Q: A tryptophan sits on a helix at one side of the binding site on General stress protein 26, from Flavobacteriaceae. How does a 63-residue minibinder meet this surface?

The target, possibly one domain of the protein, is: MYNDEILSRDEKINKIRGIVRDNPICMMATNLVKIPFSAYPMTTLDLVDKGDLIFFTSKKATPFNEIEKDNRVQLLYANDDKKEYLNVFAHATHIFDNLLLDKLWTPIMNRWFDGKNDPDLVILSVSIVHANYWISEDSDSGESGFINLQNYGDVDYKVDQ

The starting binder is: MDEEDYEEFAEIMELFLKITKLLREKGSEELAFKFQFIGNGGPNGTNKDLIKKMKEFVELLES

Predicted structure:
Amino acid sequence: MYNDEILSRDEKINKIRGIVRDNPICMMATNLVKIPFSAYPMTTLDLVDKGDLIFFTSKKATPFNEIEKDNRVQLLYANDDKKEYLNVFAHATHIFDNLLLDKLWTPIMNRWFDGKNDPDLVILSVSIVHANYWISEDSDSGESGFINLQNYGDVDYKVDQ
Amino acid sequence: MDEEDYEEFAEIMELFLKITKLLREKGSEELAFKFQFIGNGGPNGTNKDLIKKMKEFVELLES
């Protein structure tokens, strides 16, 4: 089994991007401190270079208020055809970004929103903290690993030497 | 979590895997957003209500 803890940040993001591109629909769990927690299907539109997963959603959708109260989310991507699984812990933020809106908007979205200027339309930016992935092969050559995209603070050695 | 909650969660995850498989085969942004809005529904949705809507969506995708 190959362990990917030694990957560069770009290689980590590209690993996640490949899994998400193959299977963009996840279950997003919110309100993680509550038992039972809530989970919602969400379609990933992009993974931007800084490591954020991008979604369009509505201020009227049930998870909106839950995310505003507690921005911690867990995302599960499960692809049984390719045996690819990704479990992401992240911080979700509702944002306004005209460039992302213009980049990712498609006309079919008019079925769900009143154009790009719909006051209920919101971009959800999901900043990945860490993730676990599993890629199982037909042979014994499966792969799994842990990806940490959280910036570590420097270990500050206060000990007198 | 009691036994009914576990059974409902397991059924939701089975339906999720089935729906996402069908969506990978049919490949439609419209259908992906339809699934999202079904699952993100109005306030106070229950797991039983979600299961019903997901089953109806499977029937739509298989038709």

A: Its first helix lies against target strands and loops, and its second reaches that tryptophan, W112. All structures and binding effects here are computational predictions, with no experimental measurements behind them.

Q: The first mutant changes the binder from M to V at position 13 and G to S at position 42. M13 grazes the target's M27 and L76, and G42's backbone hydrogen-bonds to target T62. What happens?

A: Predicted binding is reduced, so the start remains the working design. V13 has no steady contact, and S42 only brushes T62, without the hydrogen bond. Either loss could be responsible.

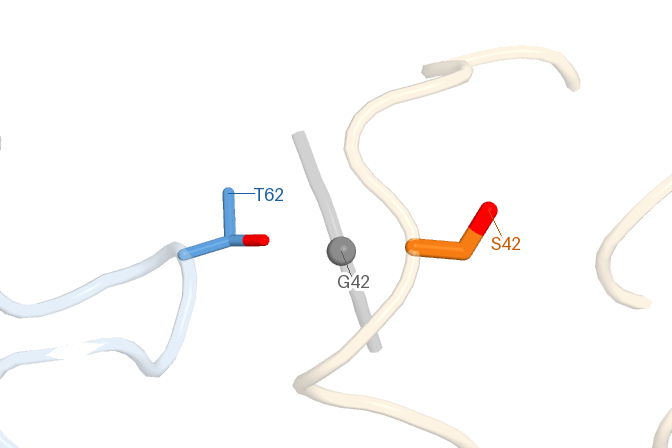
G to S at position 42 beside T62, with the old side chain gray, the new one orange and target residues blue. Dashes in these pictures mark polar contacts in a single prediction; only those that persist from model to model count as bonds in the text.

Q: What about K to Q at position 21 and F to D at position 35? K21 forms a salt bridge with target D81, and F35 rests on target I25 and P41.

A: This mutant is far less likely to bind, by the model, and has no reliable placement. Putting a charge against a nonpolar patch is probably costly, though the salt bridge goes too.

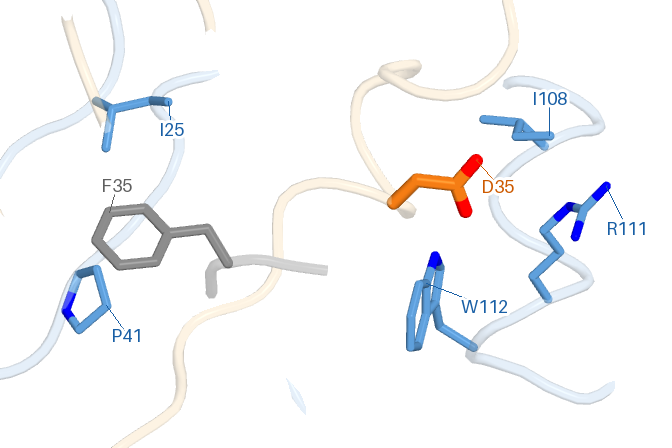
F to D at position 35, overlaid on the earlier pose, with target I25, P41 and W112.

Q: Next come F to M at position 16 and T to Y at position 20. F16 covers the target's I25, C26 and M27, and T20 also touches I25.

A: Predicted affinity is much lower, with no trustworthy bound structure. Methionine may cover the strand less well than a flat ring, or tyrosine may crowd it.

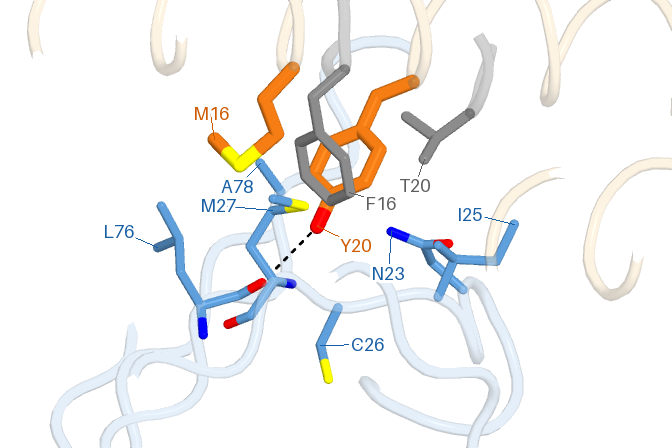
T to Y at position 20 and F to M at position 16, near target I25, C26 and M27.

Q: And M to Q at position 13 with T to R at position 20? The old residues skim target M27 and L76 and lean on target I25, respectively.

A: The pair is predicted to be severely damaging, and the model cannot settle on a complex. Both put longer-reaching polar groups near nonpolar surface, and arginine may be too large here.

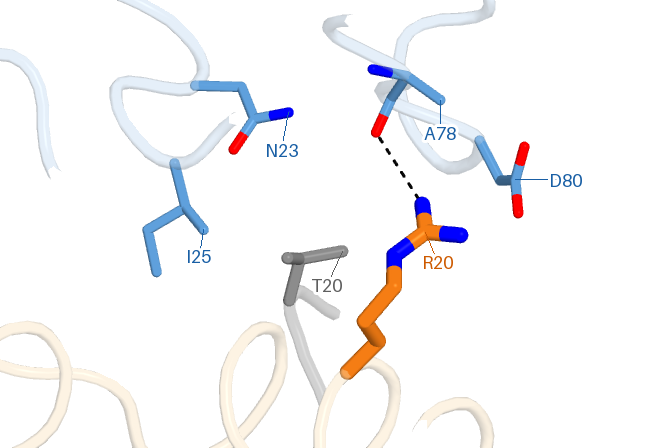
T to R at position 20, with target N23, I25, A78 and D80.

Q: Suppose we take L to V at position 23 and K to R at position 34, where L23 touches target I25 and K34 lies against target W112.

A: Predicted binding is essentially unchanged, and the working design stays. V23 still reaches I25, while R34 leaves W112 and nears the like-charged target R111. Elsewhere, binder E25 approaches the like-charged target D81, and binder A32 gains a backbone hydrogen bond to target T43. Gains and losses may cancel.

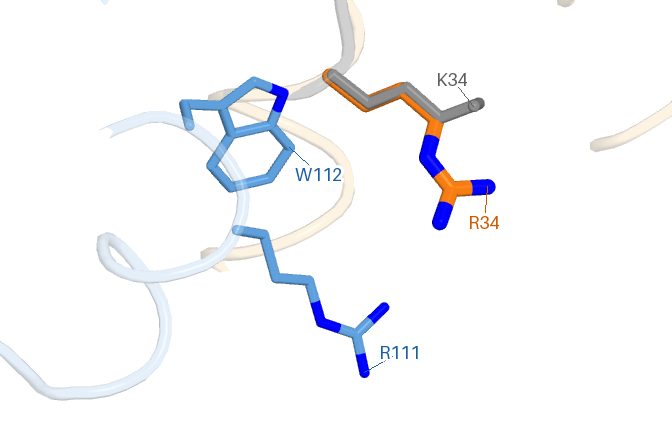
K to R at position 34, beside target R111 and W112.

Q: Now A to E at position 32, Q to F at position 36 and G to P at position 41. A32 touches target I25. Q36 contacts target M42 and hydrogen-bonds to the target backbone at T43 and F56. G41's backbone bonds to target T62.

A: Predicted binding is sharply reduced, and no dependable arrangement emerges. Each is suspect: glutamate brings charge to I25, phenylalanine cannot make glutamine's hydrogen bonds, and proline lacks a backbone NH.

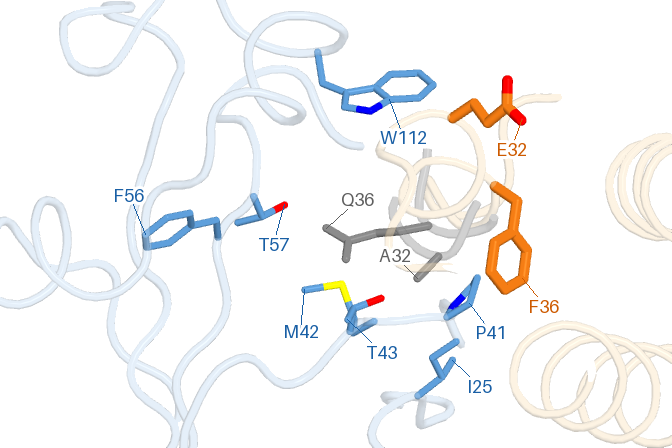
Q to F at position 36 and A to E at position 32, overlaid on the earlier pose, with target I25, M42, T43 and F56.

Q: What of D to F at position 5, L to V at position 17 and N to H at position 47? D5 and N47 have no steady contacts, and L17 grazes target A78 and D80.

A: Predicted affinity is higher, and this becomes the working design. On the target, F5 covers I35, P36 and F37, V17 meets D80, and H47 hydrogen-bonds to the backbone of F37. Binder M13 settles onto target M27, although binder K34 loosens from W112. Engaging a further nonpolar patch plausibly helps, but the replacements share the credit.

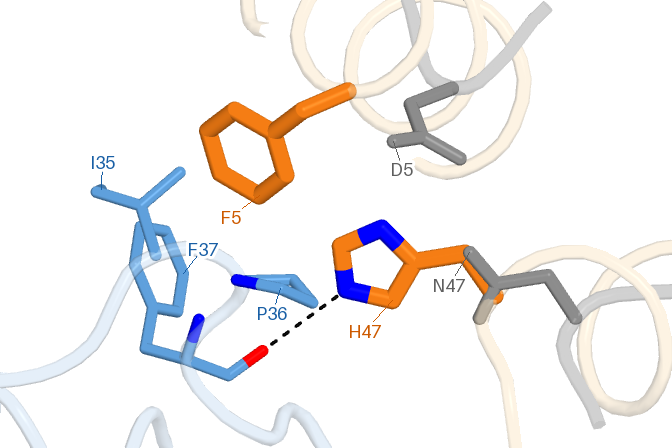
D to F at position 5 and N to H at position 47, with target I35, P36 and F37.

Q: From there, consider F to L at position 9, K to E at position 34 and Q to N at position 36. F9 rests on target F37, K34 skims target W112, and Q36 bonds to the target backbone at T43 and F56.

A: The model finds this mutant much less likely to bind and cannot place it confidently. Asparagine may be too short to make those bonds, but the lost ring and reversed charge could also matter.

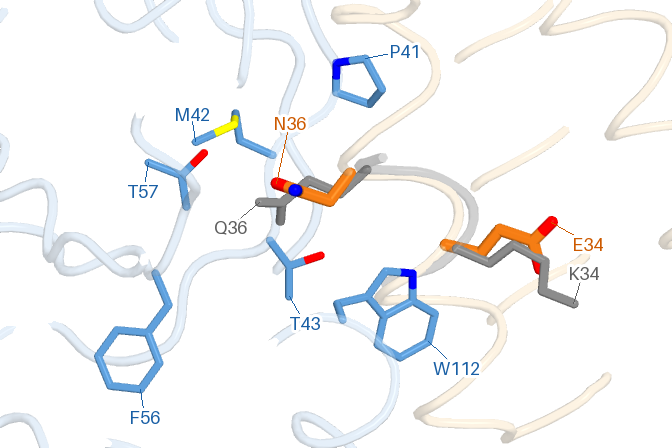
Q to N at position 36 and K to E at position 34, overlaid on the earlier pose, with target T43, F56 and W112.

Q: How about F to L at position 35, G to Q at position 39 and H to P at position 47? On the target, F35 spans I25 and P41, G39 brushes Y40 and P41, and H47 bonds to F37's backbone.

A: Predicted binding is greatly reduced. L35 keeps P41 but loses I25, Q39 only grazes Y40, and P47 makes no steady contact. Binder N40 also slips off target A61. These losses probably add up.

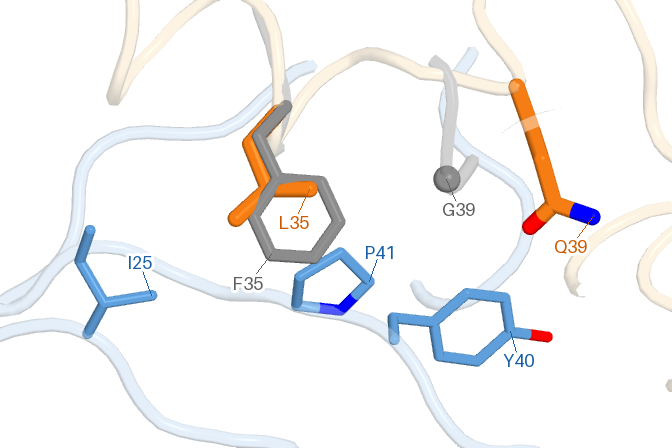
F to L at position 35 and G to Q at position 39, with target I25, Y40 and P41.

Q: Take V to F at position 17 and E to D at position 30. V17 touches target D80, while E30 lies against target I108 and forms a salt bridge with target R111.

A: Predicted affinity is lower. F17 shifts to target A78, and D30 keeps its partners while adding a hydrogen bond to target W112. However, binder F5 and F9 both lose target F37, and F5 loses target I35. Gains around W112 apparently fail to repay losses at the other end.

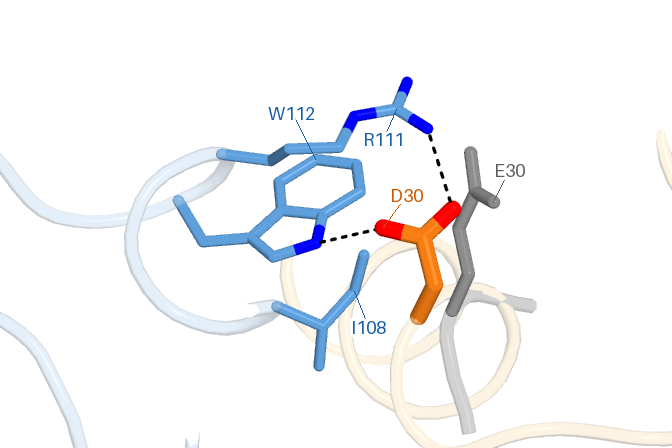
E to D at position 30, with target I108, R111 and W112.

Q: Next are A to M at position 32, G to Q at position 41 and G to V at position 42. A32 now only grazes target I25 and T43, and both glycines make backbone hydrogen bonds to target T62.

A: Together they are predicted to be advantageous, and all enter the working design. M32 rests on I25, and V42 keeps its T62 bond while touching target Y40. Q41 merely brushes T62. The added nonpolar contact may outweigh that lost bond.

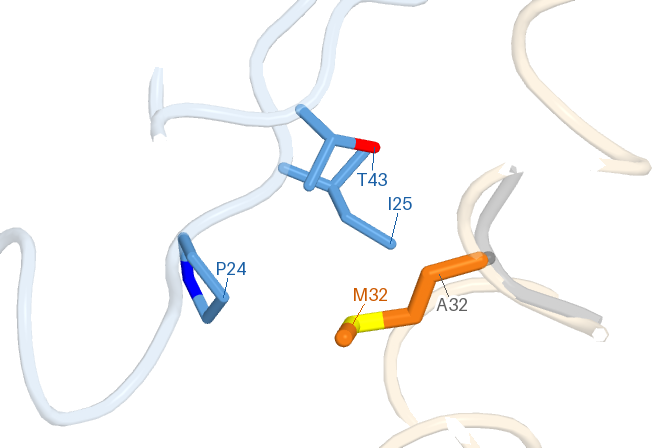
A to M at position 32, with target P24, I25 and T43.

Q: What follows from M to S at position 1, V to L at position 17 and F to K at position 33? M1 has no steady contact, V17 touches target D80, and F33 nestles among target L45, M109 and W112.

A: Predicted affinity is far lower, with no convincing docked structure. Leucine was at position 17 in the start, so the likeliest cause is lysine's charge in a hydrophobic pocket.

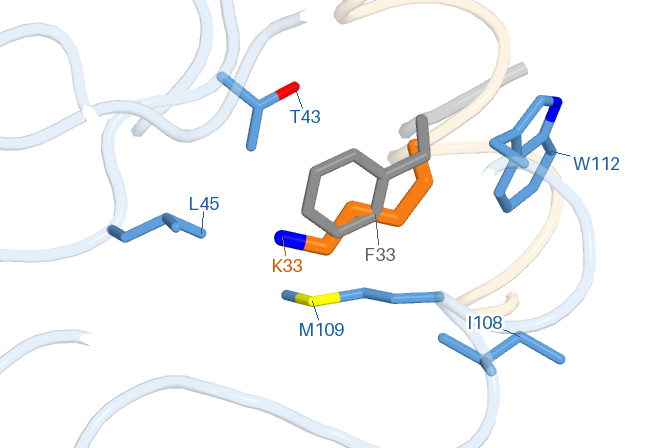
F to K at position 33, overlaid on the earlier pose, with target L45, M109 and W112.

Q: And M to Q at position 32 with Q to F at position 36? M32 leans on target I25, and Q36 hydrogen-bonds to the target backbone at T43 and F56.

A: This is predicted to be very damaging, leaving the binder's placement uncertain. Every mutant so far that replaces Q36 fares badly, which suggests its hydrogen bonds matter, though it never changes alone.

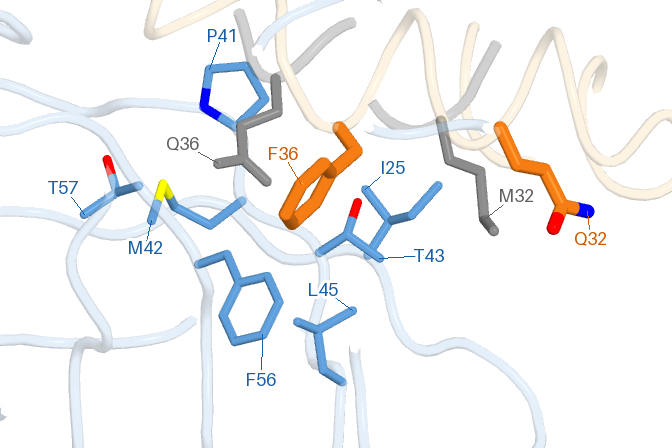
Q to F at position 36 and M to Q at position 32, with target I25, M42, T43 and F56.

Q: Consider M to V at position 13 and R to P at position 24. M13 sits on target M27 and L76. R24 hydrogen-bonds to target N23 and N79 and forms a salt bridge with target D81.

A: Binding is far less likely, by the model, which finds no credible complex. An earlier mutant with V13 still docked, so suspicion falls on proline, which removes that polar network and may distort the helix.

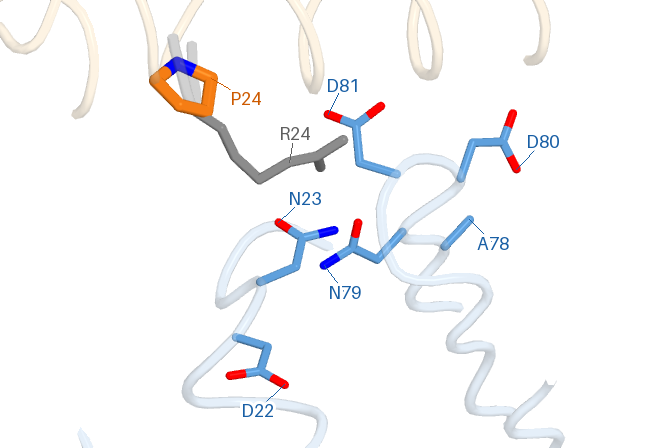
R to P at position 24, with target N23, N79 and D81.

Q: What about F to W at position 16, R to H at position 24 and F to L at position 35? On the target, F16 covers I25 through M27, R24 engages N23, N79 and D81, and F35 spans I25 and P41.

A: Predicted binding is heavily reduced, without a reliable structure to inspect. Tryptophan may be too bulky, histidine too short and weakly charged, and leucine too small.

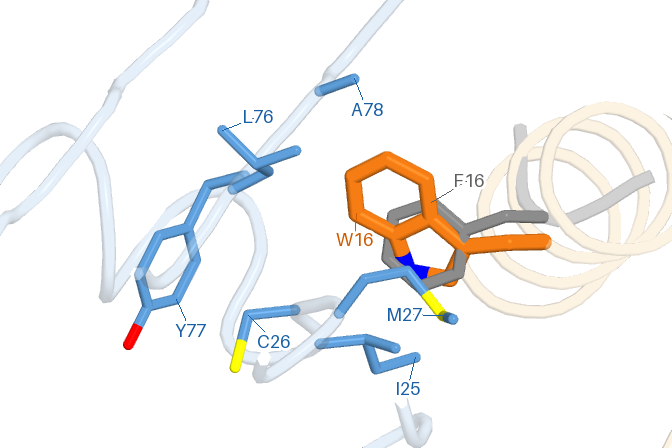
F to W at position 16, with target I25, C26, M27 and L76.

Q: Now M to S at position 1 and N to A at position 44. M1 has no steady partner, and N44's backbone hydrogen-bonds to target S38.

A: Predicted binding is improved, and both join the working design. S1 stays free, A44 touches target E66, and binder G45 takes over the S38 bond. Binder D2 also reaches target I35, and binder Q36 target P41. The loop may sit better, but the contacts don't show which replacement is responsible.

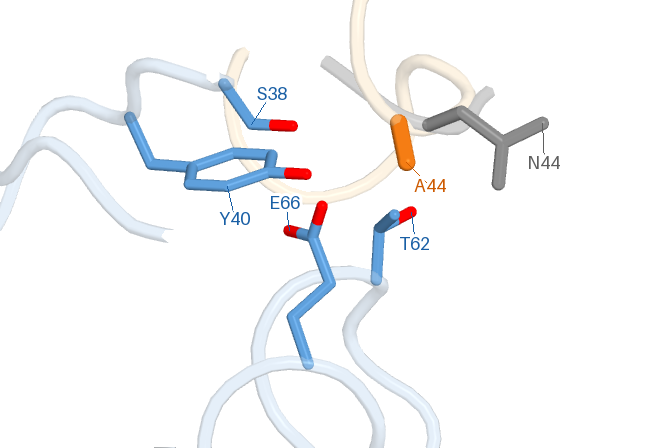
N to A at position 44, with target S38, Y40, T62 and E66.

Q: And F to I at position 5 with T to N at position 20? F5 covers target I35, P36 and F37, and T20 touches target I25.

A: The pair is predicted to be tolerated, with no clear gain, so it is not kept. I5 holds I35 and P36 but loses F37. N20 trades I25 for hydrogen bonds to target N23 and the backbone of target A78. Position 20 thus seems to accept a small polar residue.

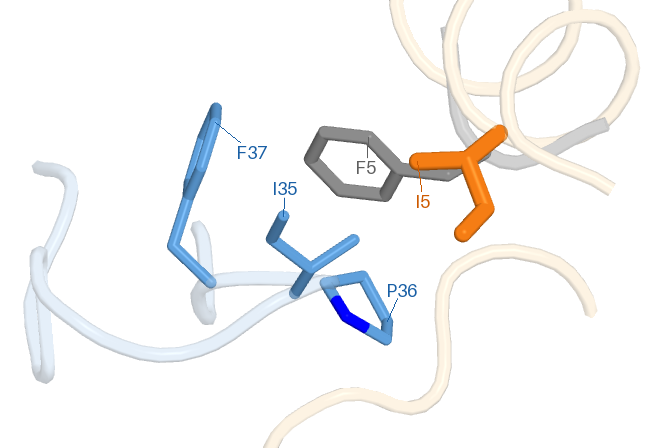
F to I at position 5, with target I35, P36 and F37.

Q: Which design comes out best overall?

A: The working design carrying S1, F5, V17, M32, Q41, V42, A44 and H47. Its predicted affinity is much higher than the start's, and its interface is modelled with confidence.

Its sequence is: SDEEFYEEFAEIMELFVKITKLLREKGSEELMFKFQFIGNQVPAGTHKDLIKKMKEFVELLES

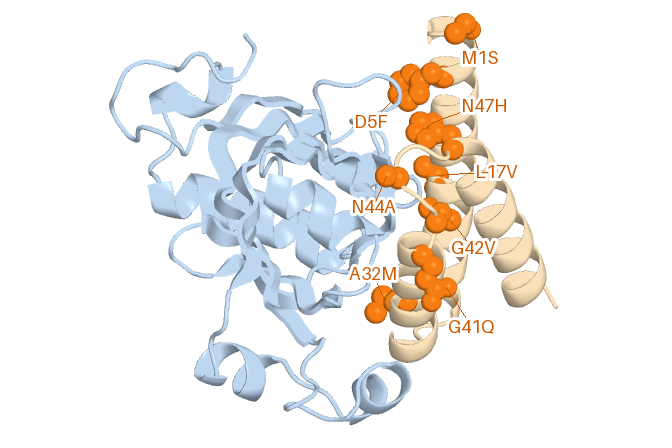
The whole final complex, with the target pale blue, the binder pale orange and side chains that differ from the start as orange spheres.

Q: What does this target want from a binder?

A: Replacements come in groups, so single positions are judged by inference. The predictions favor nonpolar cover for the target's I25, M27 and P41, supplied by binder M13, F16, M32 and F35, and aromatic binder residues F33 and F37 around target W112. They also favor hydrophobic side chains at binder positions 5 and 9 against the target's I35 to F37 stretch.

Among polar contacts, they favor keeping binder Q36 on the target backbone at T43 and F56, binder R24 on target N23, N79 and D81, and an acidic residue at binder position 30 facing target R111. The binder's N40 and V42 hold target T62 through backbone hydrogen bonds, and H47 holds the backbone of target F37.

The predictions disfavor charges at binder positions 32, 33 and 35, large side chains at position 20, prolines in the contacting helices, and exchanging F16, R24, F35 or Q36 even for similar residues.